Target, the lysozyme inhibitor LprI-like N-terminal domain-containing protein from Lysobacter: MTRPSYDHCLEQTEGVTPAIQECVDTEYEYQDKRLNDAYKALLTKLPQERHDGLREQQRAWIKKRDADCDTGPEPGQGQTLEANACLVDMTAARAGELEAMLAGA

Starting nanobody, numbered sequentially along its chain: QVKLEESGGGSVQAGGSLRLSCAASGHTSIFDGMGWFRQVPGKEREGVARIIRFDGDTWYADSVRDRFTISQDNAKNTVYLQMNSLKLEDTAIYYCTLLRKPFRISESGFNVWGQGTQVTVSS

This is the structural model for those sequences.
Amino acid sequence: MTRPSYDHCLEQTEGVTPAIQECVDTEYEYQDKRLNDAYKALLTKLPQERHDGLREQQRAWIKKRDADCDTGPEPGQGQTLEANACLVDMTAARAGELEAMLAGA
Amino acid sequence: QVKLEESGGGSVQAGGSLRLSCAASGHTSIFDGMGWFRQVPGKEREGVARIIRFDGDTWYADSVRDRFTISQDNAKNTVYLQMNSLKLEDTAIYYCTLLRKPFRISESGFNVWGQGTQVTVSS
Repeated sequence: MTRPSYDHCLEQTEGVTPAIQECVDTEYEYQDKRLNDAYKALLTKLPQERHDGLREQQRAWIKKRDADCDTGPEPGQGQTLEANACLVDMTAARAGELEAMLAGA
Repeated sequence: QVKLEESGGGSVQAGGSLRLSCAASGHTSIFDGMGWFRQVPGKEREGVARIIRFDGDTWYADSVRDRFTISQDNAKNTVYLQMNSLKLEDTAIYYCTLLRKPFRISESGFNVWGQGTQVTVSS
């Protein structure tokens, strides 16, 4: 899940776009690192015959993320804000999924 | 901060080849790909090619498809653009860019830009 510090950061922006960008970037960076660390740990723990399946699952997830969090061709600020929230939320959820897989491995 | 270092530009006769390189350093964790844009003076920048870091998925503008090849070395955070069968209309300043996730909210389009490298094709 996203961190409480992310929600707090957004509340303090008062709608100022550079501040919103900073909140989103900071949380995305954290969640993306979390996701990639779990993915790498899974590759280390899983037998090699399982690696292609994991890689394919991750490719499929990336395609779904990009489809679900699409801005469209000429986005306004509101559409970009929604897409960025989608990116952060999906990345946090996927990181949790991979961490759960790692714990069961 | 992210820093992009482009190289490989220059002058070449039509039909010739050039290879551009771009190395990224610094905080690259919020980018999921790299790409190339070009700009002819007096015109808007146009996309040339991009590659996605995770799976190497590529995209090319129709005007360069089958002549240009983008590739990557993820260990070095480096992207390459092999430009073959160069034409006069390929003359432009070529810019390396990082493909941002999250998207920029206040500026449409593009992420971090290099300083550009000149490619000049002569007859």

All structures and effects on binding described here came from computational prediction, and none was measured.

## Candidate 1

With D32Q/D55Y/F103N, the modelled complex seemed far more loosely bound than the starting design, which remained the reference. The binder's Asp32 (CDR1) had formed a salt bridge with target Arg65, and its Asp55 (CDR2) had touched Arg59. Phe103 (CDR3) had nestled among the target's Thr71, Ala83, Asn84 and Leu87. The candidate could not be placed reliably, but small, polar asparagine was plausibly a poor substitute for that ring.

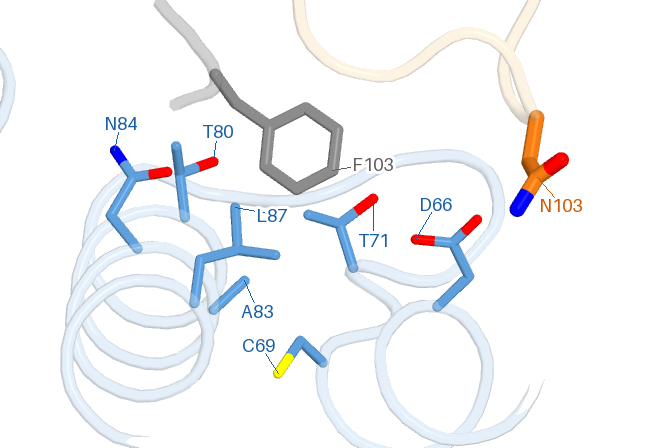
F103N overlaid on the reference pose near target Thr71, Asn84 and Leu87, with the old side chain gray, the new one orange and target residues blue. These views use one predicted model apiece and draw its polar contacts as dashes; the text follows the consensus of the predictions, so the two can differ.

## Candidate 2

Next came K101P/F103G/I105R/F110Y, and the predicted call was much reduced binding. Among these CDR3 positions, Lys101 had rested against target Tyr28 and Leu87, Ile105 had lain in a patch including target Ile20 and Leu81, and Phe110 had made no steady contact. No dependable pose emerged. Removing the ring at 103 while pushing a charge into that partly greasy patch may have cost the loop its hold.

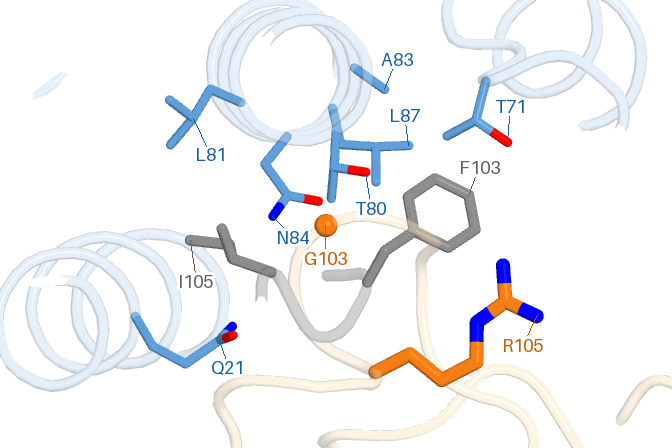
F103G and I105R overlaid on the reference pose near target Gln21, Leu81 and Leu87.

## Candidate 3

The binder was changed by H27R/S29D/P102E/F103L. Severe impairment followed in the prediction, with the binding mode left uncertain. In CDR1, His27 had grazed target Glu29 and Ser29 had hydrogen-bonded to it, while CDR3's Pro102 had sat against target Val24, Asp25, Tyr28 and Asn84. Both new carboxylates would have faced acidic neighbors, so repulsion may have compounded the loss of the aromatic ring.

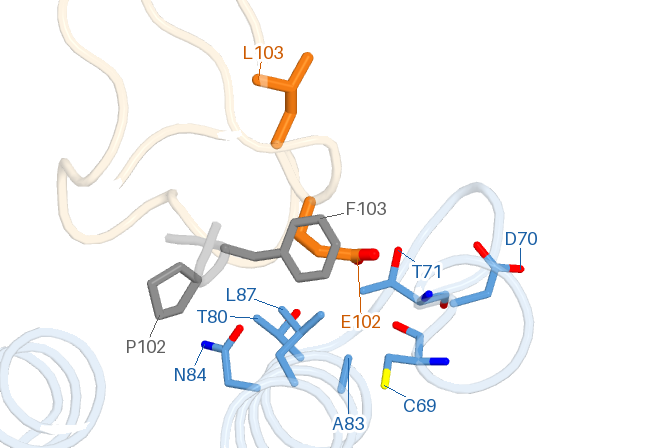
F103L and P102E overlaid on the reference pose near target Thr71, Asn84 and Leu87.

## Candidate 4

I30L/F103Y/I105L yielded a binder predicted to grip the target more firmly, and it became the reference. Leu30 in CDR1 kept its contact with target Glu29 and also reached Asp25. Tyr103 preserved the phenylalanine's packing and its backbone hydrogen bonds to target Gln21 and Asn84. Leu105 retained its neighbors except target Gln77. These conservative changes seemingly refined the fit, though none could be credited alone.

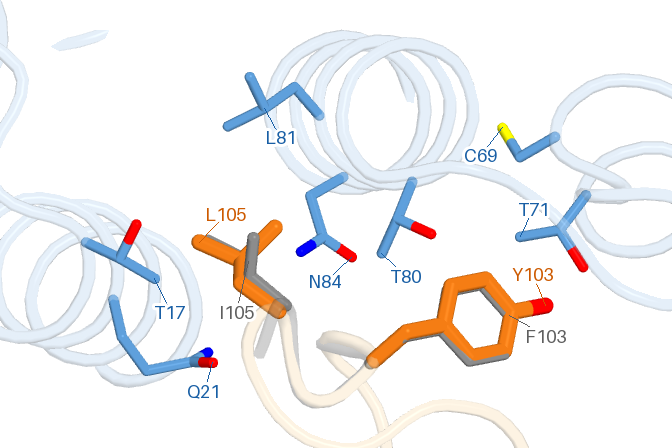
I105L and F103Y beside target Thr17, Gln21, Thr71 and Asn84.

## Candidate 5

F54L/D57E/K101P against the reference gave a large predicted advantage to the reference. CDR2's Phe54 had leaned on target Tyr39, Gln58 and Ile62, whereas nearby Asp57 had no stable partner. Shrinking Phe54 and replacing Lys101 may have loosened two loops at once, but without a trustworthy pose the cause stayed unresolved.

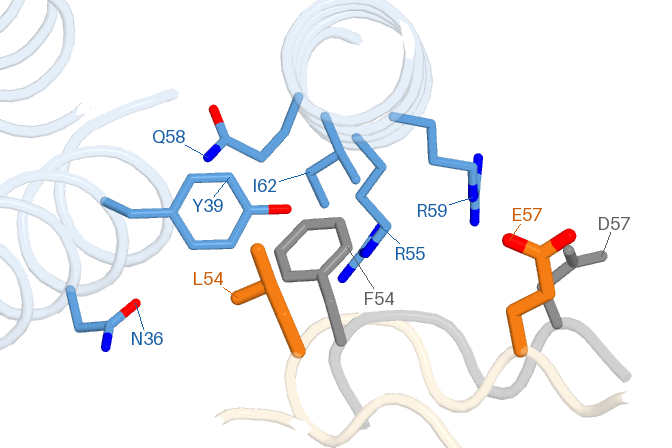
F54L and D57E near target Tyr39, Arg59 and Ile62.

## Candidate 6

With L30I/P102L/Y103H, the predicted complex seemed much looser and had no well-defined arrangement. Binder position 30 merely returned to its starting residue. The likelier trouble lay in CDR3, where leucine removed the backbone constraint of proline beside target Tyr28, and histidine offered target Leu87 a smaller, more polar ring.

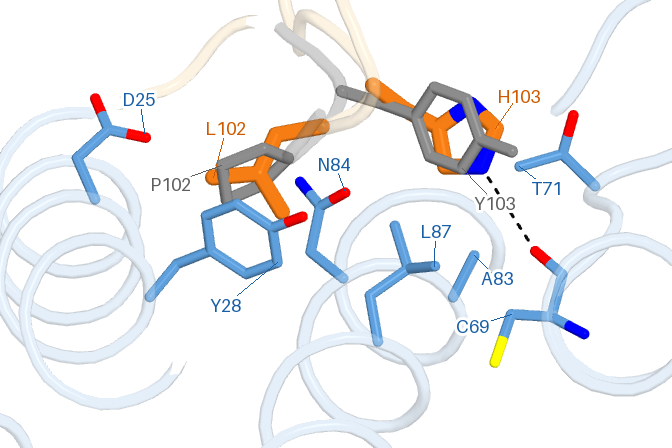
Y103H and P102L near target Tyr28, Asn84 and Leu87.

## Candidate 7

For F54E/P102V/S106Q, the computed verdict was sharply reduced binding, with no convincing placement. Glutamate put a charge where the binder's Phe54 had met the hydrophobic surfaces of target Tyr39 and Ile62. Valine kept position 102 nonpolar but could not reproduce proline's ring. Either probably mattered more than CDR3's Ser106, which had only brushed target Thr17.

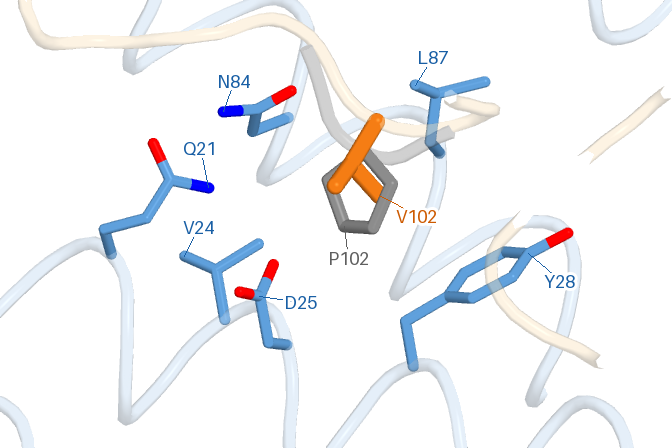
P102V near target Val24, Asp25 and Tyr28.

## Candidate 8

The changes T28V/L30I/D32N/K101G brought a large predicted impairment and an unsettled pose. The binder's Thr28 in CDR1 had made no lasting contact, but neutralizing its Asp32 removed the charge pairing with target Arg65. Glycine at 101 also gave up packing against target Tyr28 and Leu87, and may have made CDR3 too flexible.

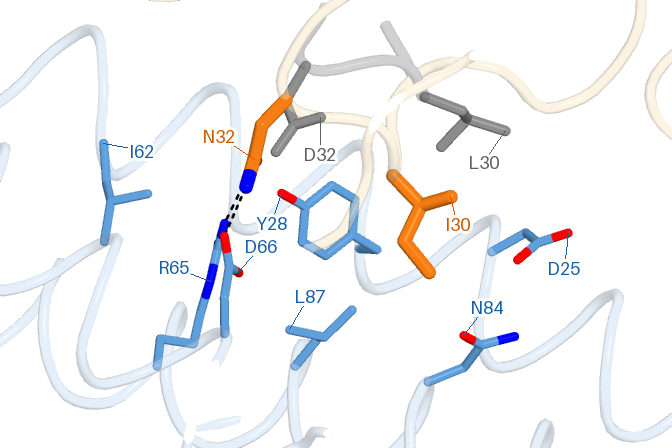
L30I and D32N near target Asp25, Arg65 and Asp66.

## Candidate 9

F54N/R104S/S108A produced a binder expected to hold the target far less firmly, with no reliable docking. In CDR3, Arg104 had only skimmed target Gln21 and Thr80, and Ser108 had no regular partner. Suspicion therefore fell on binder position 54, where asparagine offered little nonpolar surface to target Tyr39.

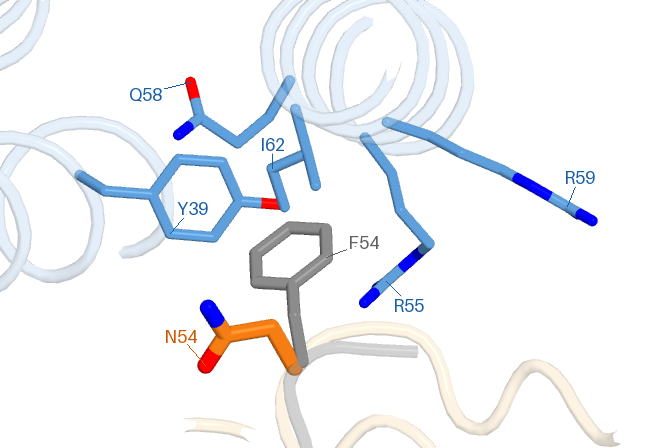
F54N overlaid on the reference pose near target Tyr39, Gln58 and Ile62.

## Candidate 10

Comparing D32F/F54W/L105M/S106I with the reference, the prediction strongly favored the reference. The binder's salt bridge to target Arg65 was no longer possible, tryptophan needed more room beside target Tyr39, and methionine put a more flexible chain near target Leu81. The pose was too uncertain to separate these effects, but added hydrophobic bulk was evidently not enough.

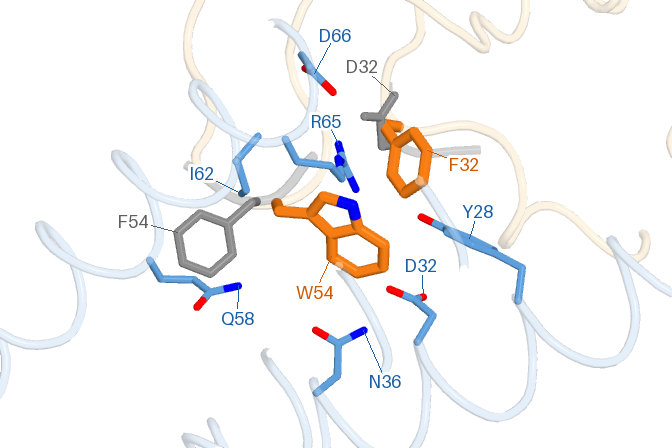
F54W and D32F overlaid on the reference pose near target Asn36, Ile62 and Arg65.

## Candidate 11

With G33T/I52E/D55F, the modelled complex seemed more tightly bound, and this candidate became the reference. The binder's Asp55 had formed a salt bridge with target Arg59; Phe55 instead spread across target Tyr39, Arg55, Gln58, Arg59 and Ile62. Aromatic rings can lie along arginine side chains, so broader packing plausibly outweighed the lost charge pair, although no candidate tested it alone. Glu52 in CDR2 lightly touched target Ile62, Thr33 in CDR1 made no steady contact, and the binder's Phe110 gained contacts with target Thr71 and Pro75.

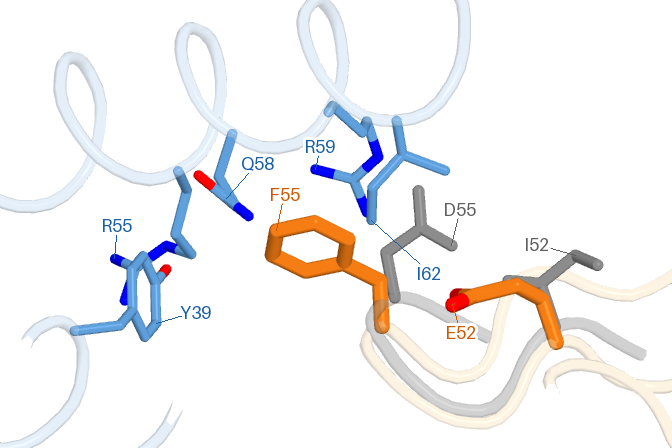
D55F and I52E beside target Tyr39, Arg55, Arg59 and Ile62.

## Candidate 12

T28V/L30S/K101P/Y103G was examined next, and the predicted call was greatly reduced binding. Serine shortened the binder's reach toward target Asp25 and Glu29, and proline removed a salt bridge that Lys101 now made with target Asp66. No credible pose was found. As in candidate 2, stripping the ring from position 103 was a likely contributor.

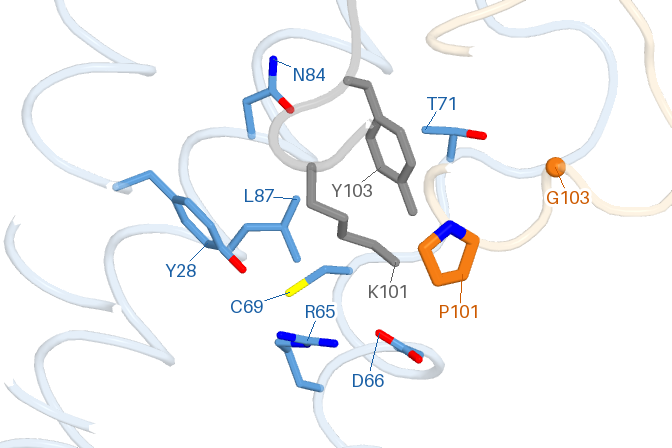
K101P and Y103G overlaid on the reference pose near target Tyr28, Asp66 and Leu87.

## Candidate 13

The binder received D32G/M34W/N111T. Predicted binding was impaired, and the nanobody adopted a different pose. Gly32 lost the salt bridge to target Arg65, while positions 34 (CDR1) and 111 (CDR3) had no steady target contact before or after. The bulky tryptophan might have reshaped the binder from within, but the contacts could not establish that.

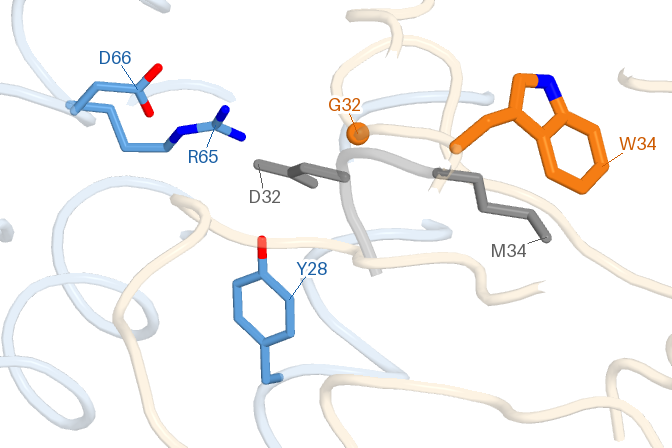
D32G and M34W with target Tyr28, Arg65 and Asp66.

## Candidate 14

S29K/F55M/Y103T gave a binder predicted to grip less firmly than the reference. Lys29 still touched target Glu29 but lost serine's hydrogen bond. Met55 missed target Ile62, and neighboring Phe54 slipped from Gln58 and Ile62 while gaining Lys40. Thr103 kept the backbone hydrogen bonds but traded target Thr71, Ala83 and Leu87 for Thr80. Those bonds thus survived without a ring, whereas the surrounding packing apparently needed a larger side chain.

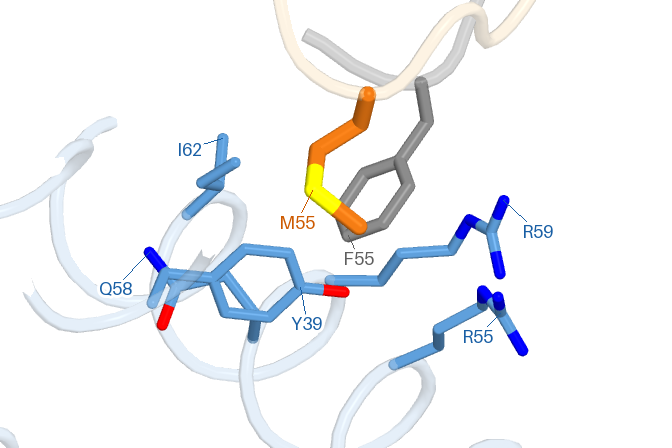
F55M beside target Tyr39, Arg59 and Ile62.

## Candidate 15

F54W/R100K/P102A versus the reference ended heavily in the reference's favor in the prediction, with no dependable pose. Lysine kept the charge of CDR3's Arg100, though not necessarily the geometry of its salt bridge with target Asp25. Tryptophan may again have crowded the area around target Tyr39, and alanine, like every replacement for binder Pro102, sacrificed backbone rigidity.

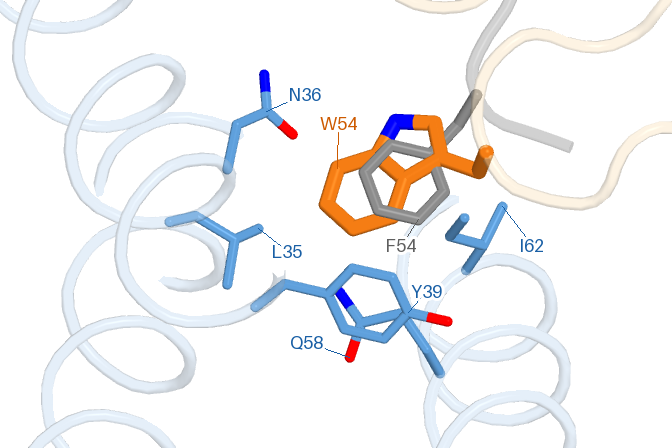
F54W near target Asn36, Tyr39 and Ile62.

## Candidate 16

With S29G/F54L/R100Q/K101P, the predicted complex seemed more tightly bound, and the candidate became the reference. Its pose shifted. Gly29 gave up the hydrogen bond to target Glu29, Leu54 kept only target Tyr39, and Pro101 only target Tyr28. The binder's salt bridges from positions 32, 100 and 101 all disappeared.

In exchange, CDR1 found new partners. His27 hydrogen-bonded to the target's Asp32 and touched Lys33, Leu30 moved to target Asn36 and Lys40, and Phe31 lay against target Leu35, Tyr39, Gln58 and Ile62. Glycine's flexibility may have allowed this reseating. F54L and K101P had both appeared in candidate 5, so their effect evidently depended on the surrounding sequence.

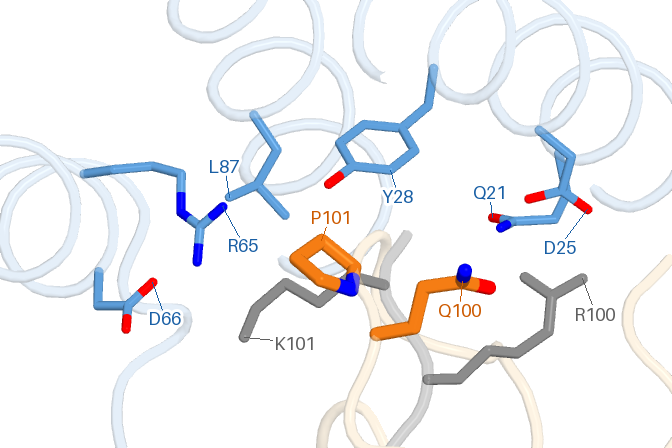
K101P and R100Q near target Asp25, Tyr28 and Asp66.

## Candidate 17

For L30I/F31L/F55Y/Y103N, the predicted call was much weaker binding, without a reliable pose. The changes altered the binder's contact with target Asn36, shrank Phe31 and added a hydroxyl where Phe55 met target Arg55 and Arg59. Asparagine also replaced Tyr103, which in this reference hydrogen-bonded to the backbone of target Cys69. Losing aromatic packing in both CDR1 and CDR3 was a plausible cause.

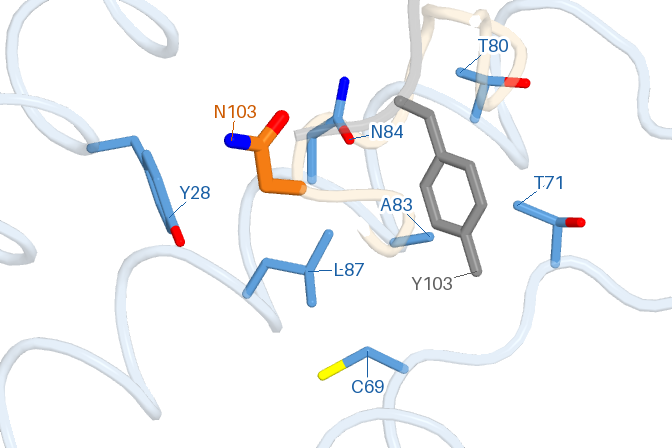
Y103N overlaid on the reference pose near target Cys69, Thr71 and Leu87.

## Candidate 18

The binder was altered by T28S/F31D/L54F, and a large predicted impairment followed. Ser28 lost a faint contact with target Asn36, while the restored Phe54 touched target Tyr39 and Gln58. Asp31 formed a salt bridge with target Arg65 but abandoned the patch around Leu35, Tyr39 and Ile62. The new charge pair probably could not repay that lost hydrophobic packing.

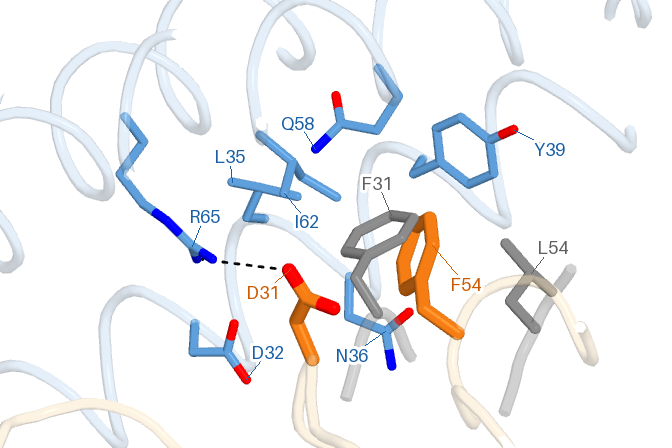
F31D and L54F near target Leu35, Tyr39, Ile62 and Arg65.

## What the target wants

The best design was candidate 16, which also carried the changes from candidates 4 and 11 and was predicted to bind far better than the start: QVKLEESGGGSVQAGGSLRLSCAASGHTGLFDTMGWFRQVPGKEREGVARIERLFGDTWYADSVRDRFTISQDNAKNTVYLQMNSLKLEDTAIYYCTLLQPPYRLSESGFNVWGQGTQVTVSS

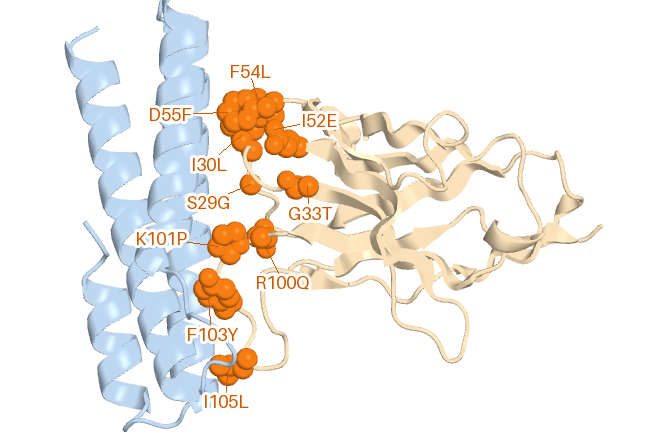
The whole final complex, with the target pale blue, the binder pale orange and side chains differing from the start as orange spheres.

The predictions favored a binder that covered two largely helical regions of the target. At one, CDR3 supplied Pro101 and Pro102 against target Tyr28, an aromatic residue at 103 among target Thr71, Ala83, Asn84 and Leu87, and an aliphatic residue at 105 by target Thr17 and Gln21. Backbone hydrogen bonds from Tyr103 to target Gln21 and Asn84 secured the loop.

At the other, the preferred arrangement put the binder's Phe31 and a nonpolar residue at 54 against target Tyr39, with Phe55 along target Arg55 and Arg59. Acidic binder residues at 52 and 57 complemented that basic stretch, while His27 and Leu30 added hydrogen bonds to the target's Asp32 and Asn36.

The predictions disfavored candidates that replaced binder Pro102, put small or polar residues at 103, placed polar residues or tryptophan at 54, or removed the ring at 31, although each was tested only alongside other changes. Overall, they favored well-fitted hydrophobic packing over preserving any one salt bridge.